# Redesigning a minibinder for a Streptococcus DUF4176 protein

The target is a DUF4176 domain-containing protein from Streptococcus.

Target sequence: MIGAPLLFSFHYHQEEVEIERIETAYRVSFSVFIRFFALVDLAFSKIYPLGTIVELDKELLPTELVEQFASEEMDFYAVLSGRRLQLDSQSYIDYAGHVYPYGMRFDTLPLYISNLFIKRVISEGYSDAKDSQHCDKELREFYFKGSVYSTIYDVEVANED

Starting binder: SSESEEQKEFAEEIKAILASYGVEIEEEVEDIEELVNLLLKKYGDDKDYVYEILKAIFKLFAKAARQ

Predicted starting complex, target first:
Amino acid sequence: MIGAPLLFSFHYHQEEVEIERIETAYRVSFSVFIRFFALVDLAFSKIYPLGTIVELDKELLPTELVEQFASEEMDFYAVLSGRRLQLDSQSYIDYAGHVYPYGMRFDTLPLYISNLFIKRVISEGYSDAKDSQHCDKELREFYFKGSVYSTIYDVEVANED
Amino acid sequence: SSESEEQKEFAEEIKAILASYGVEIEEEVEDIEELVNLLLKKYGDDKDYVYEILKAIFKLFAKAARQ
């Protein structure tokens, strides 16, 4: 049987993940586990073109972000205007955007949008070879070499005193 | 005991999982960064293909984390 079942157990006191396959079990620390997925996301995840319109999952949004929408009956759509914005020496914010259909307004701040908030893509923006090259060089390779990861995976900072 | 040895063992386990999905890395790797670099080198023209497999693995991790 191809793709034998995988079972994952989280051991919070030990800060380890246990991985079970067939008749074997293996443990790995949270730090190695999380860093692997930060690297995978950096290297392989889709980077949506500028101007992409996405629907945000309102159940996942911080309160501050929800308040940018006129009512909870809005579709919670955003237009993506910035991608992988470096926050500090170690992290980037996945996207910056604006409430659809309003777009950027004077005296408003952009929405800062994690990949986790994106429920679906409504309309994908324009992309060509120049955009692909920019993404590969500046948004993937440069960050990979600099060990700059998405804020999604910055769990250690959030949990430390 | 060392993080270097732990990373090597984890990378080999990930390689075994990937092999069951038809993604094969033949080289021995010393850490997770090297594994990801090899995946990029071998499958960089097929990022969507590799990402969907890794995302499926990630979803399994995310599901386990919520339980």

However plausible they look, all structures and binding effects here are computed, not measured.

## Design 1: I14V, K47Y, L54Y

Together, I14V, K47Y and L54Y are predicted to destabilize the complex severely. In the starting binder, I14 touches target F36, L54 touches target V40, and K47 lies against target F44 and R140 while pairing with D136. Tyrosine cannot keep that salt bridge, but the variant has no reliable modelled placement, so the cause stays unresolved. The starting binder remains the current lead.

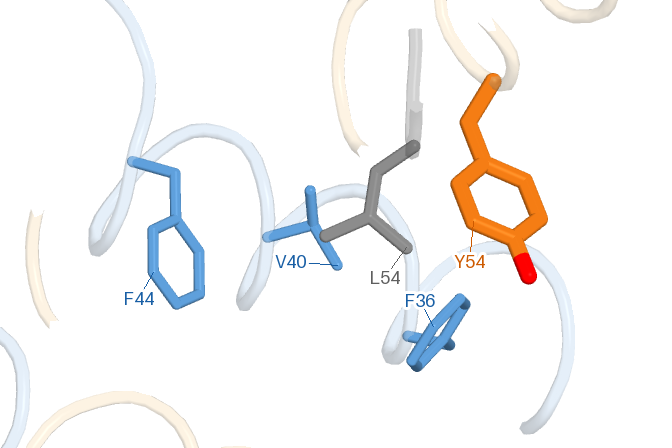
L54Y, overlaid on the earlier pose, with target F36, V40 and F44 (old side chain gray, new orange, target blue). These views use one predicted model apiece and draw its polar contacts as dashes; some don't hold up in repeat predictions, and the text doesn't count them.

## Design 2: E13L, F58Y, A65P

E13L, F58Y and A65P are expected to enhance affinity greatly. Position 13 trades a salt bridge with target R21 for packing against I19, R21 and Y26. Y58 keeps target F37 and adds F33 and Y153, while P65 leaves target F10 and only grazes Y12.

Elsewhere, binder I57 and F61 gain hydrophobic contacts, though binder F10 loses target Y26 and K47 loses its salt bridge. Broader nonpolar burial may explain the gain, but no substitution is isolated. This design becomes the current lead.

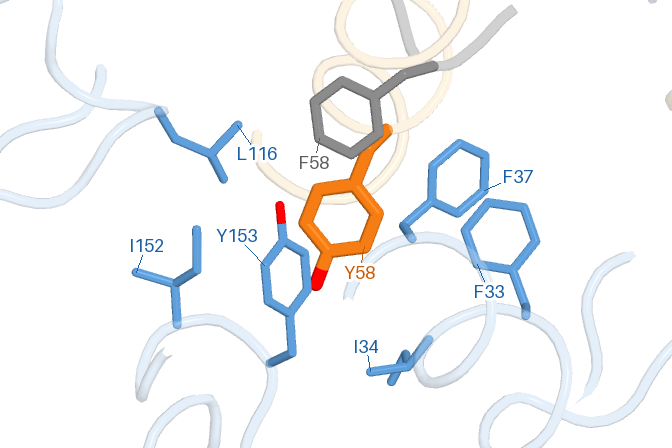
F58Y with target F33, F37, L116 and Y153.

## Design 3: Y51M

The predicted effect of Y51M is negative. In helix 3, Y51 rests against target D41, F44 and S45 and hydrogen-bonds to D41. Methionine keeps those neighbors and adds target V40, suggesting that extra packing cannot replace the ring or its hydroxyl. Tyrosine stays.

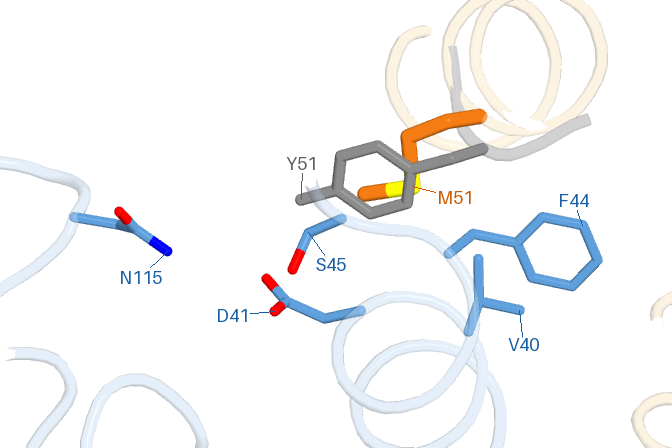
Y51M with target V40, D41, F44 and S45.

## Design 4: A16K

A16K is predicted to be tolerated, without benefit. The helix 1 alanine only brushes target R21, whereas lysine hydrogen-bonds to target Y26. That bond may barely repay the cost of ordering a flexible side chain, and the current lead stands.

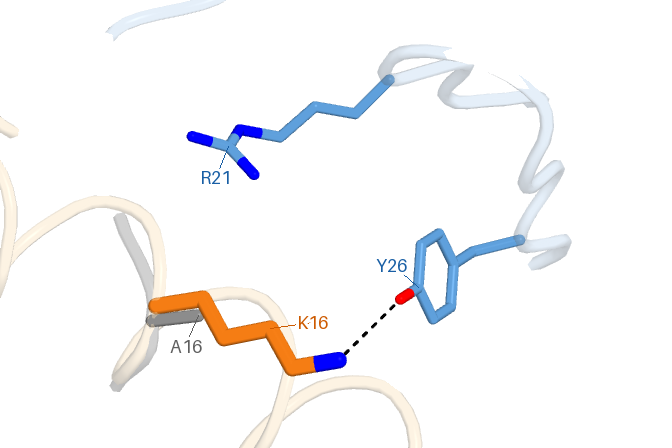
A16K with target R21 and Y26.

## Design 5: F10M, Y21F, Q67L

Combining F10M, Y21F and Q67L is predicted to diminish binding. Binder F10 sits among target I19, V28, F33 and F36; methionine loses I19 and picks up V32 and F37. Positions 21 and 67 make no lasting target contact before or after, so the missing ring is the likeliest, though unproven, cause. None is kept.

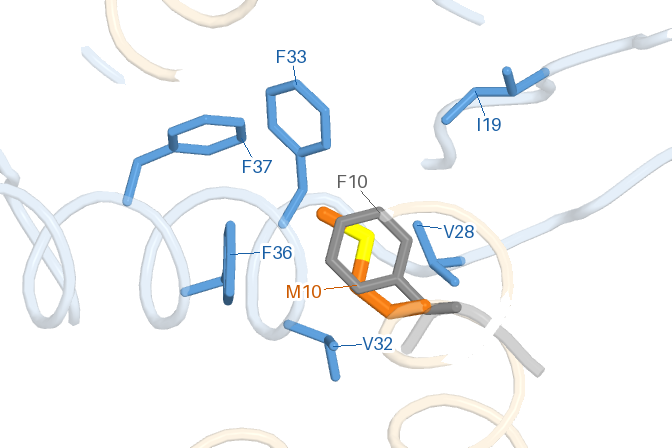
F10M with target I19, V28, V32, F33, F36 and F37.

## Design 6: A16G

A16G is expected to leave affinity about unchanged. Glycine, like alanine, only skims target R21, so the methyl group seems to add little at the interface. The current lead keeps alanine.

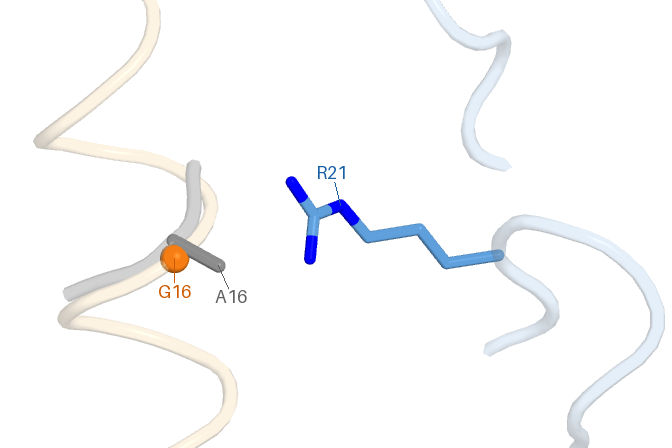
A16G with target R21.

## Design 7: S20F, Y51L, L60I

The set S20F, Y51L and L60I is predicted to be very damaging. F20 reaches target G3 and R21, where serine merely grazed M1, and I60 preserves contact with target F8 and F10. L51 holds target F44 but loses S45 and D41, including the hydrogen bond. Given Y51M, position 51 is a reasonable suspect, although the others may contribute. The set is dropped.

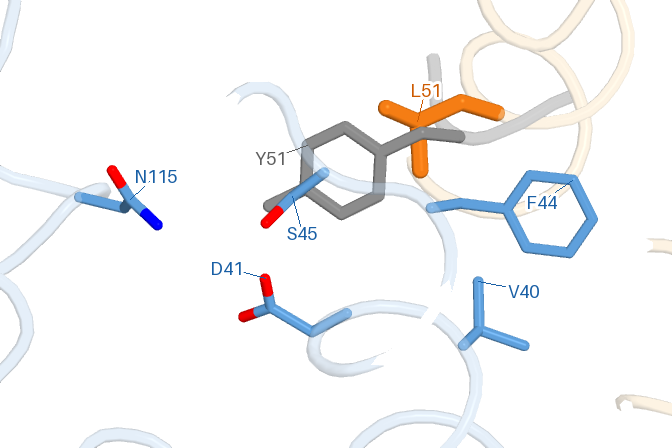
Y51L with target D41, F44 and S45.

## Design 8: Y58L

Y58L is expected to reduce affinity. At this helix 3 position, leucine still meets target F37 and Y153 but no longer reaches F33. A broad ring probably fills this aromatic patch better than a shorter, branched chain, and Y58 is retained.

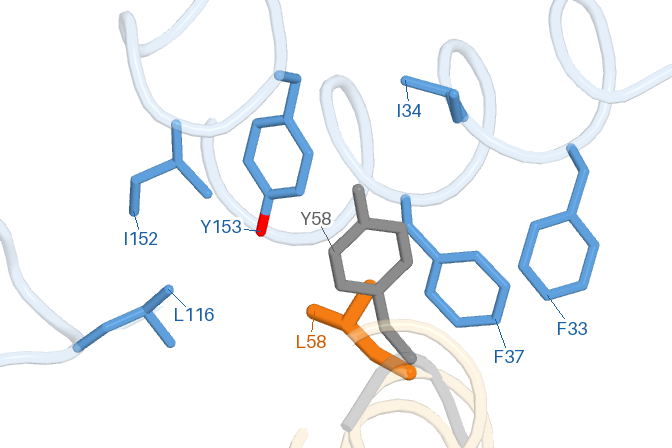
Y58L with target F33, F37 and Y153.

## Design 9: E9Q

For E9Q, the predicted effect is neutral. The helix 1 glutamate leans on target Y26, while glutamine finds no regular partner. Neither that contact nor the charge appears important, and the current lead is unchanged.

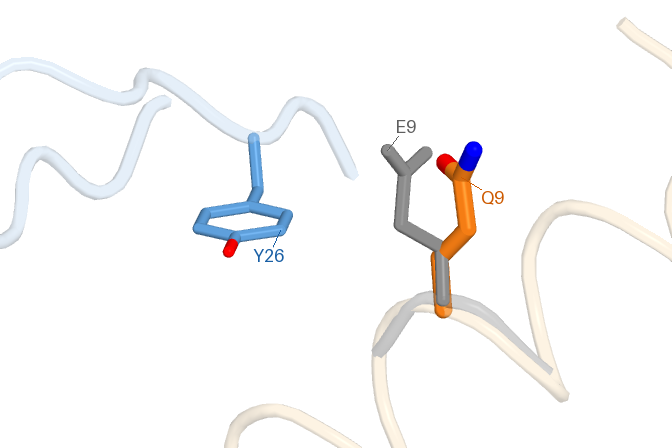
E9Q with target Y26.

## Design 10: S2I, Y58I

S2I with Y58I is predicted to destabilize the complex. Position 2 has no persistent target contact in either form. I58 keeps target F37 but gives up F33 and Y153, which, as with Y58L, suggests a preference for an aromatic ring. Neither is carried forward.

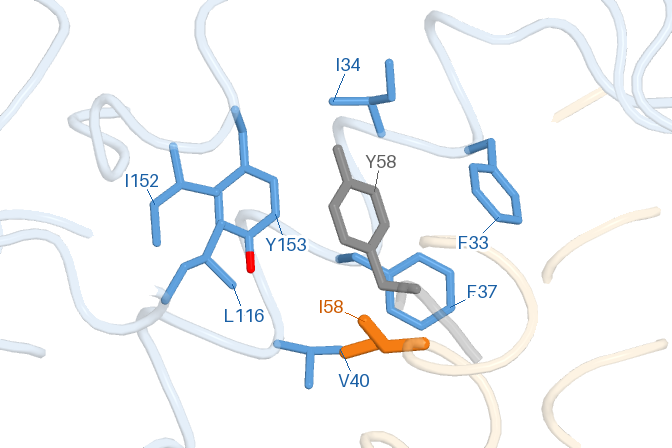
Y58I with target F33, F37 and Y153.

## Design 11: I14F, Y51E

I14F and Y51E have a strongly negative predicted effect. In the current lead, I14 meets target F36 and Y51 hydrogen-bonds to target D41. Phenylalanine might crowd the former and glutamate repel the latter, but the variant cannot be placed with confidence, so both ideas are conjecture. The pair is discarded.

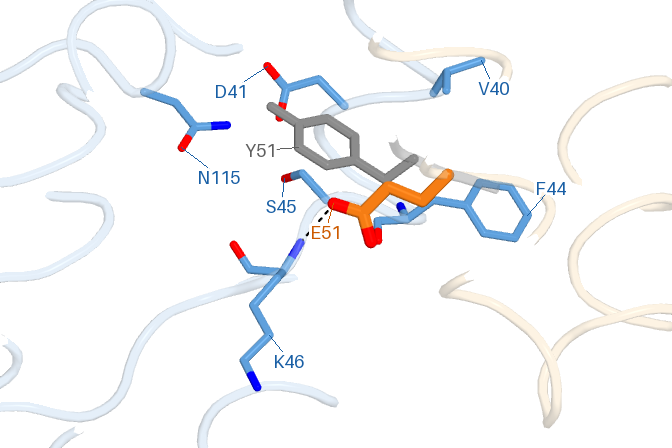
Y51E with target D41, F44, S45 and K46.

## Design 12: L60K, K63N, R66F

L60K, K63N and R66F are predicted to be tolerated, with no gain. K60 keeps target F8 but loses F10, N63 gives up target L60, and F66 loses a faint touch on target Y12. These contacts near the binder's C-terminus appear dispensable. The current lead stands.

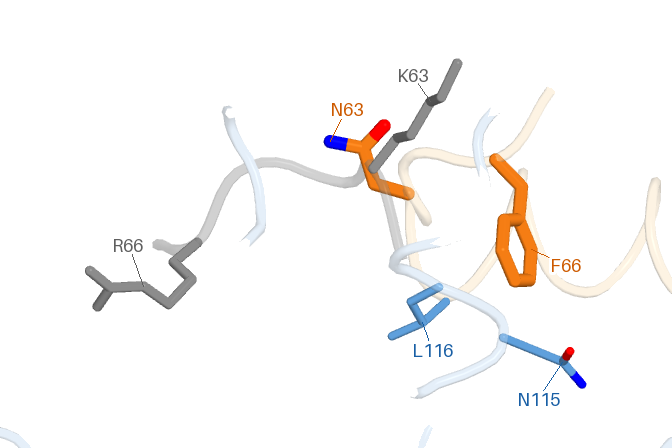
R66F and K63N with target N115 and L116, the old binder overlaid on the new pose.

## Design 13: L54A

L54A is predicted to boost binding. In helix 3, leucine contacts target F36, F37 and V40; alanine keeps only F37 and V40, while binder Y58 gains target I152. A smaller side chain may let the helix settle more comfortably.

Binder L13 loses target R21, but this also happens in neutral and unfavorable designs, so it explains little. The L54A design becomes the current lead.

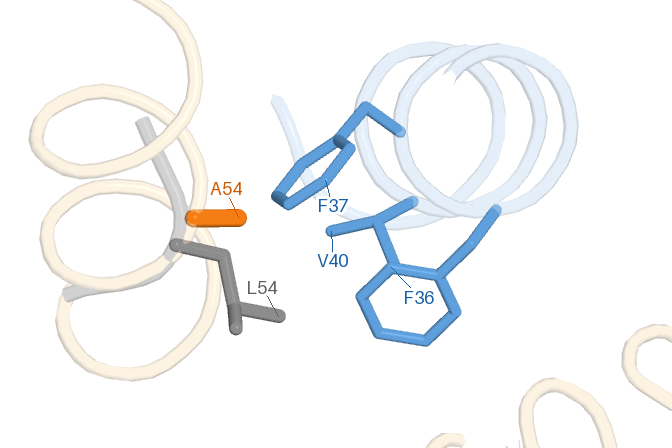
L54A with target F36, F37 and V40.

## Design 14: I14M, K59L

Adding I14M and K59L is predicted to be advantageous. M14 contacts target F36, as isoleucine did. K59 only skirts target D57, L60 and L116, whereas L59 settles against L116. Either this hydrophobic pairing or methionine's flexibility could be responsible, and both substitutions enter the current lead.

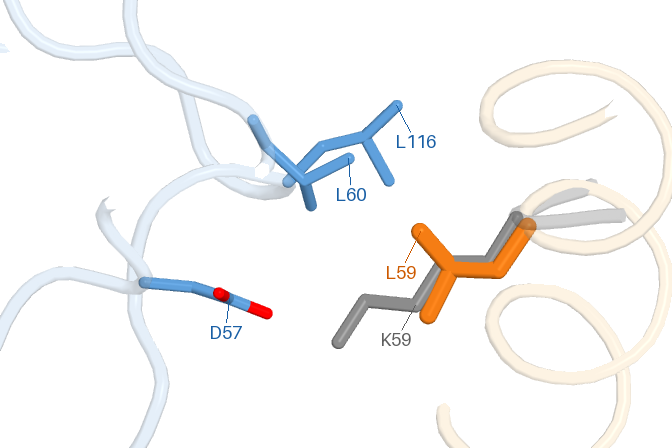
K59L with target D57, L60 and L116.

## Design 15: L60T

With L60T, affinity is expected to stay about level. Threonine retains target F8 and loses F10, as lysine did. Other contacts shift: binder I57 gains target L6, and Y58 exchanges target F33 for I34, so F33 contact alone may not explain that ring's value. The substitution is not adopted.

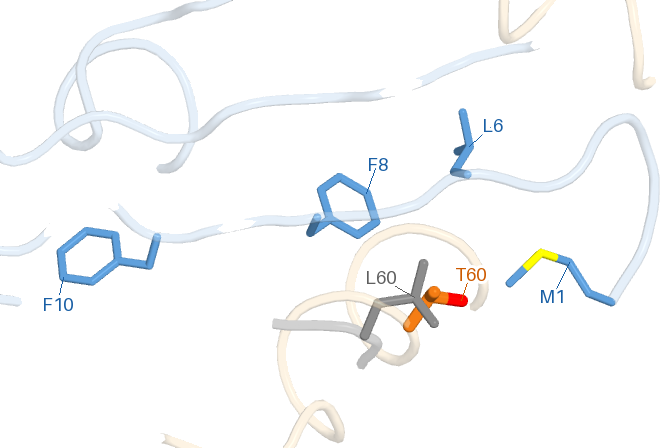
L60T with target M1, L6, F8 and F10.

## Design 16: K47Y, K63Q, R66A

K47Y, K63Q and R66A together are predicted to diminish binding. Y47 removes a positive charge near target R140 but hardly reaches target F44, against which lysine rested. Q63 loses target L60, while A66 keeps target Y12. Binder K55 also loses its hydrogen bond to the backbone of target I118. These losses may outweigh any relief of repulsion, though blame cannot be assigned to one substitution. None is kept.

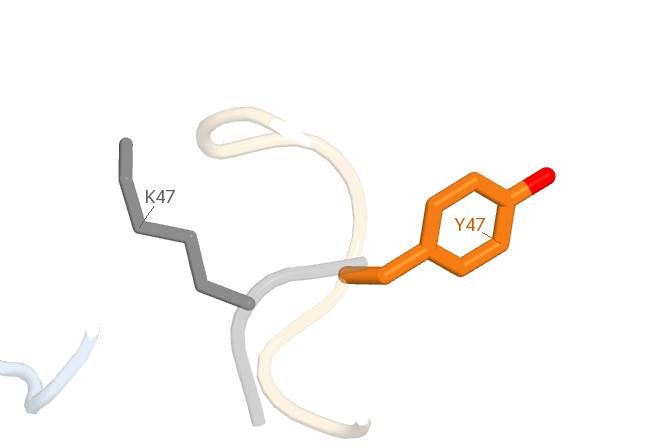
K47Y, the old binder overlaid on the new pose, with no target residue near enough to draw.

## The final design

Design 14 is the best overall, carrying E13L, I14M, L54A, F58Y, K59L and A65P. Together they are expected to enhance affinity greatly over the start.

Final sequence: SSESEEQKEFAELMKAILASYGVEIEEEVEDIEELVNLLLKKYGDDKDYVYEIAKAIYLLFAKAPRQ

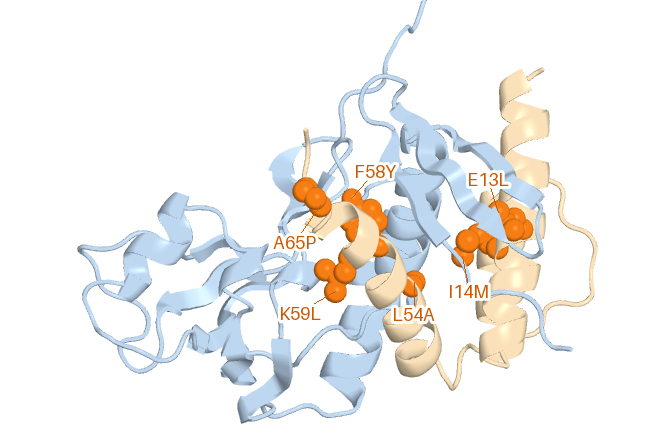
The final complex, with the target pale blue, the binder pale orange and substituted side chains as orange spheres.

## What the target wants

The predictions favor a largely hydrophobic face over the target helix bearing F33, F36, F37, V40 and F44. On binder helix 1, they favor phenylalanine at 10, leucine at 13 and methionine at 14, each judged only alongside other substitutions. Binder I32, V36, L39 and L40 extend the packing, while E3 pairs with target R35 and E6 hydrogen-bonds to target S29; these positions are untested.

On helix 3, the best-supported preferences are tyrosine at 51 beside target D41 and F44, a small alanine at 54, and tyrosine at 58 among target F33, F37 and Y153. Leucine at 59 may help by covering target L116. Binder positions 9, 16 and 60 appear permissive.

The predictions argue against aliphatic replacements at 51 or 58. Less certainly, since the evidence comes from combinations, they also disfavor an acid at 51, methionine at 10, valine or phenylalanine at 14, and tyrosine at 47 or 54.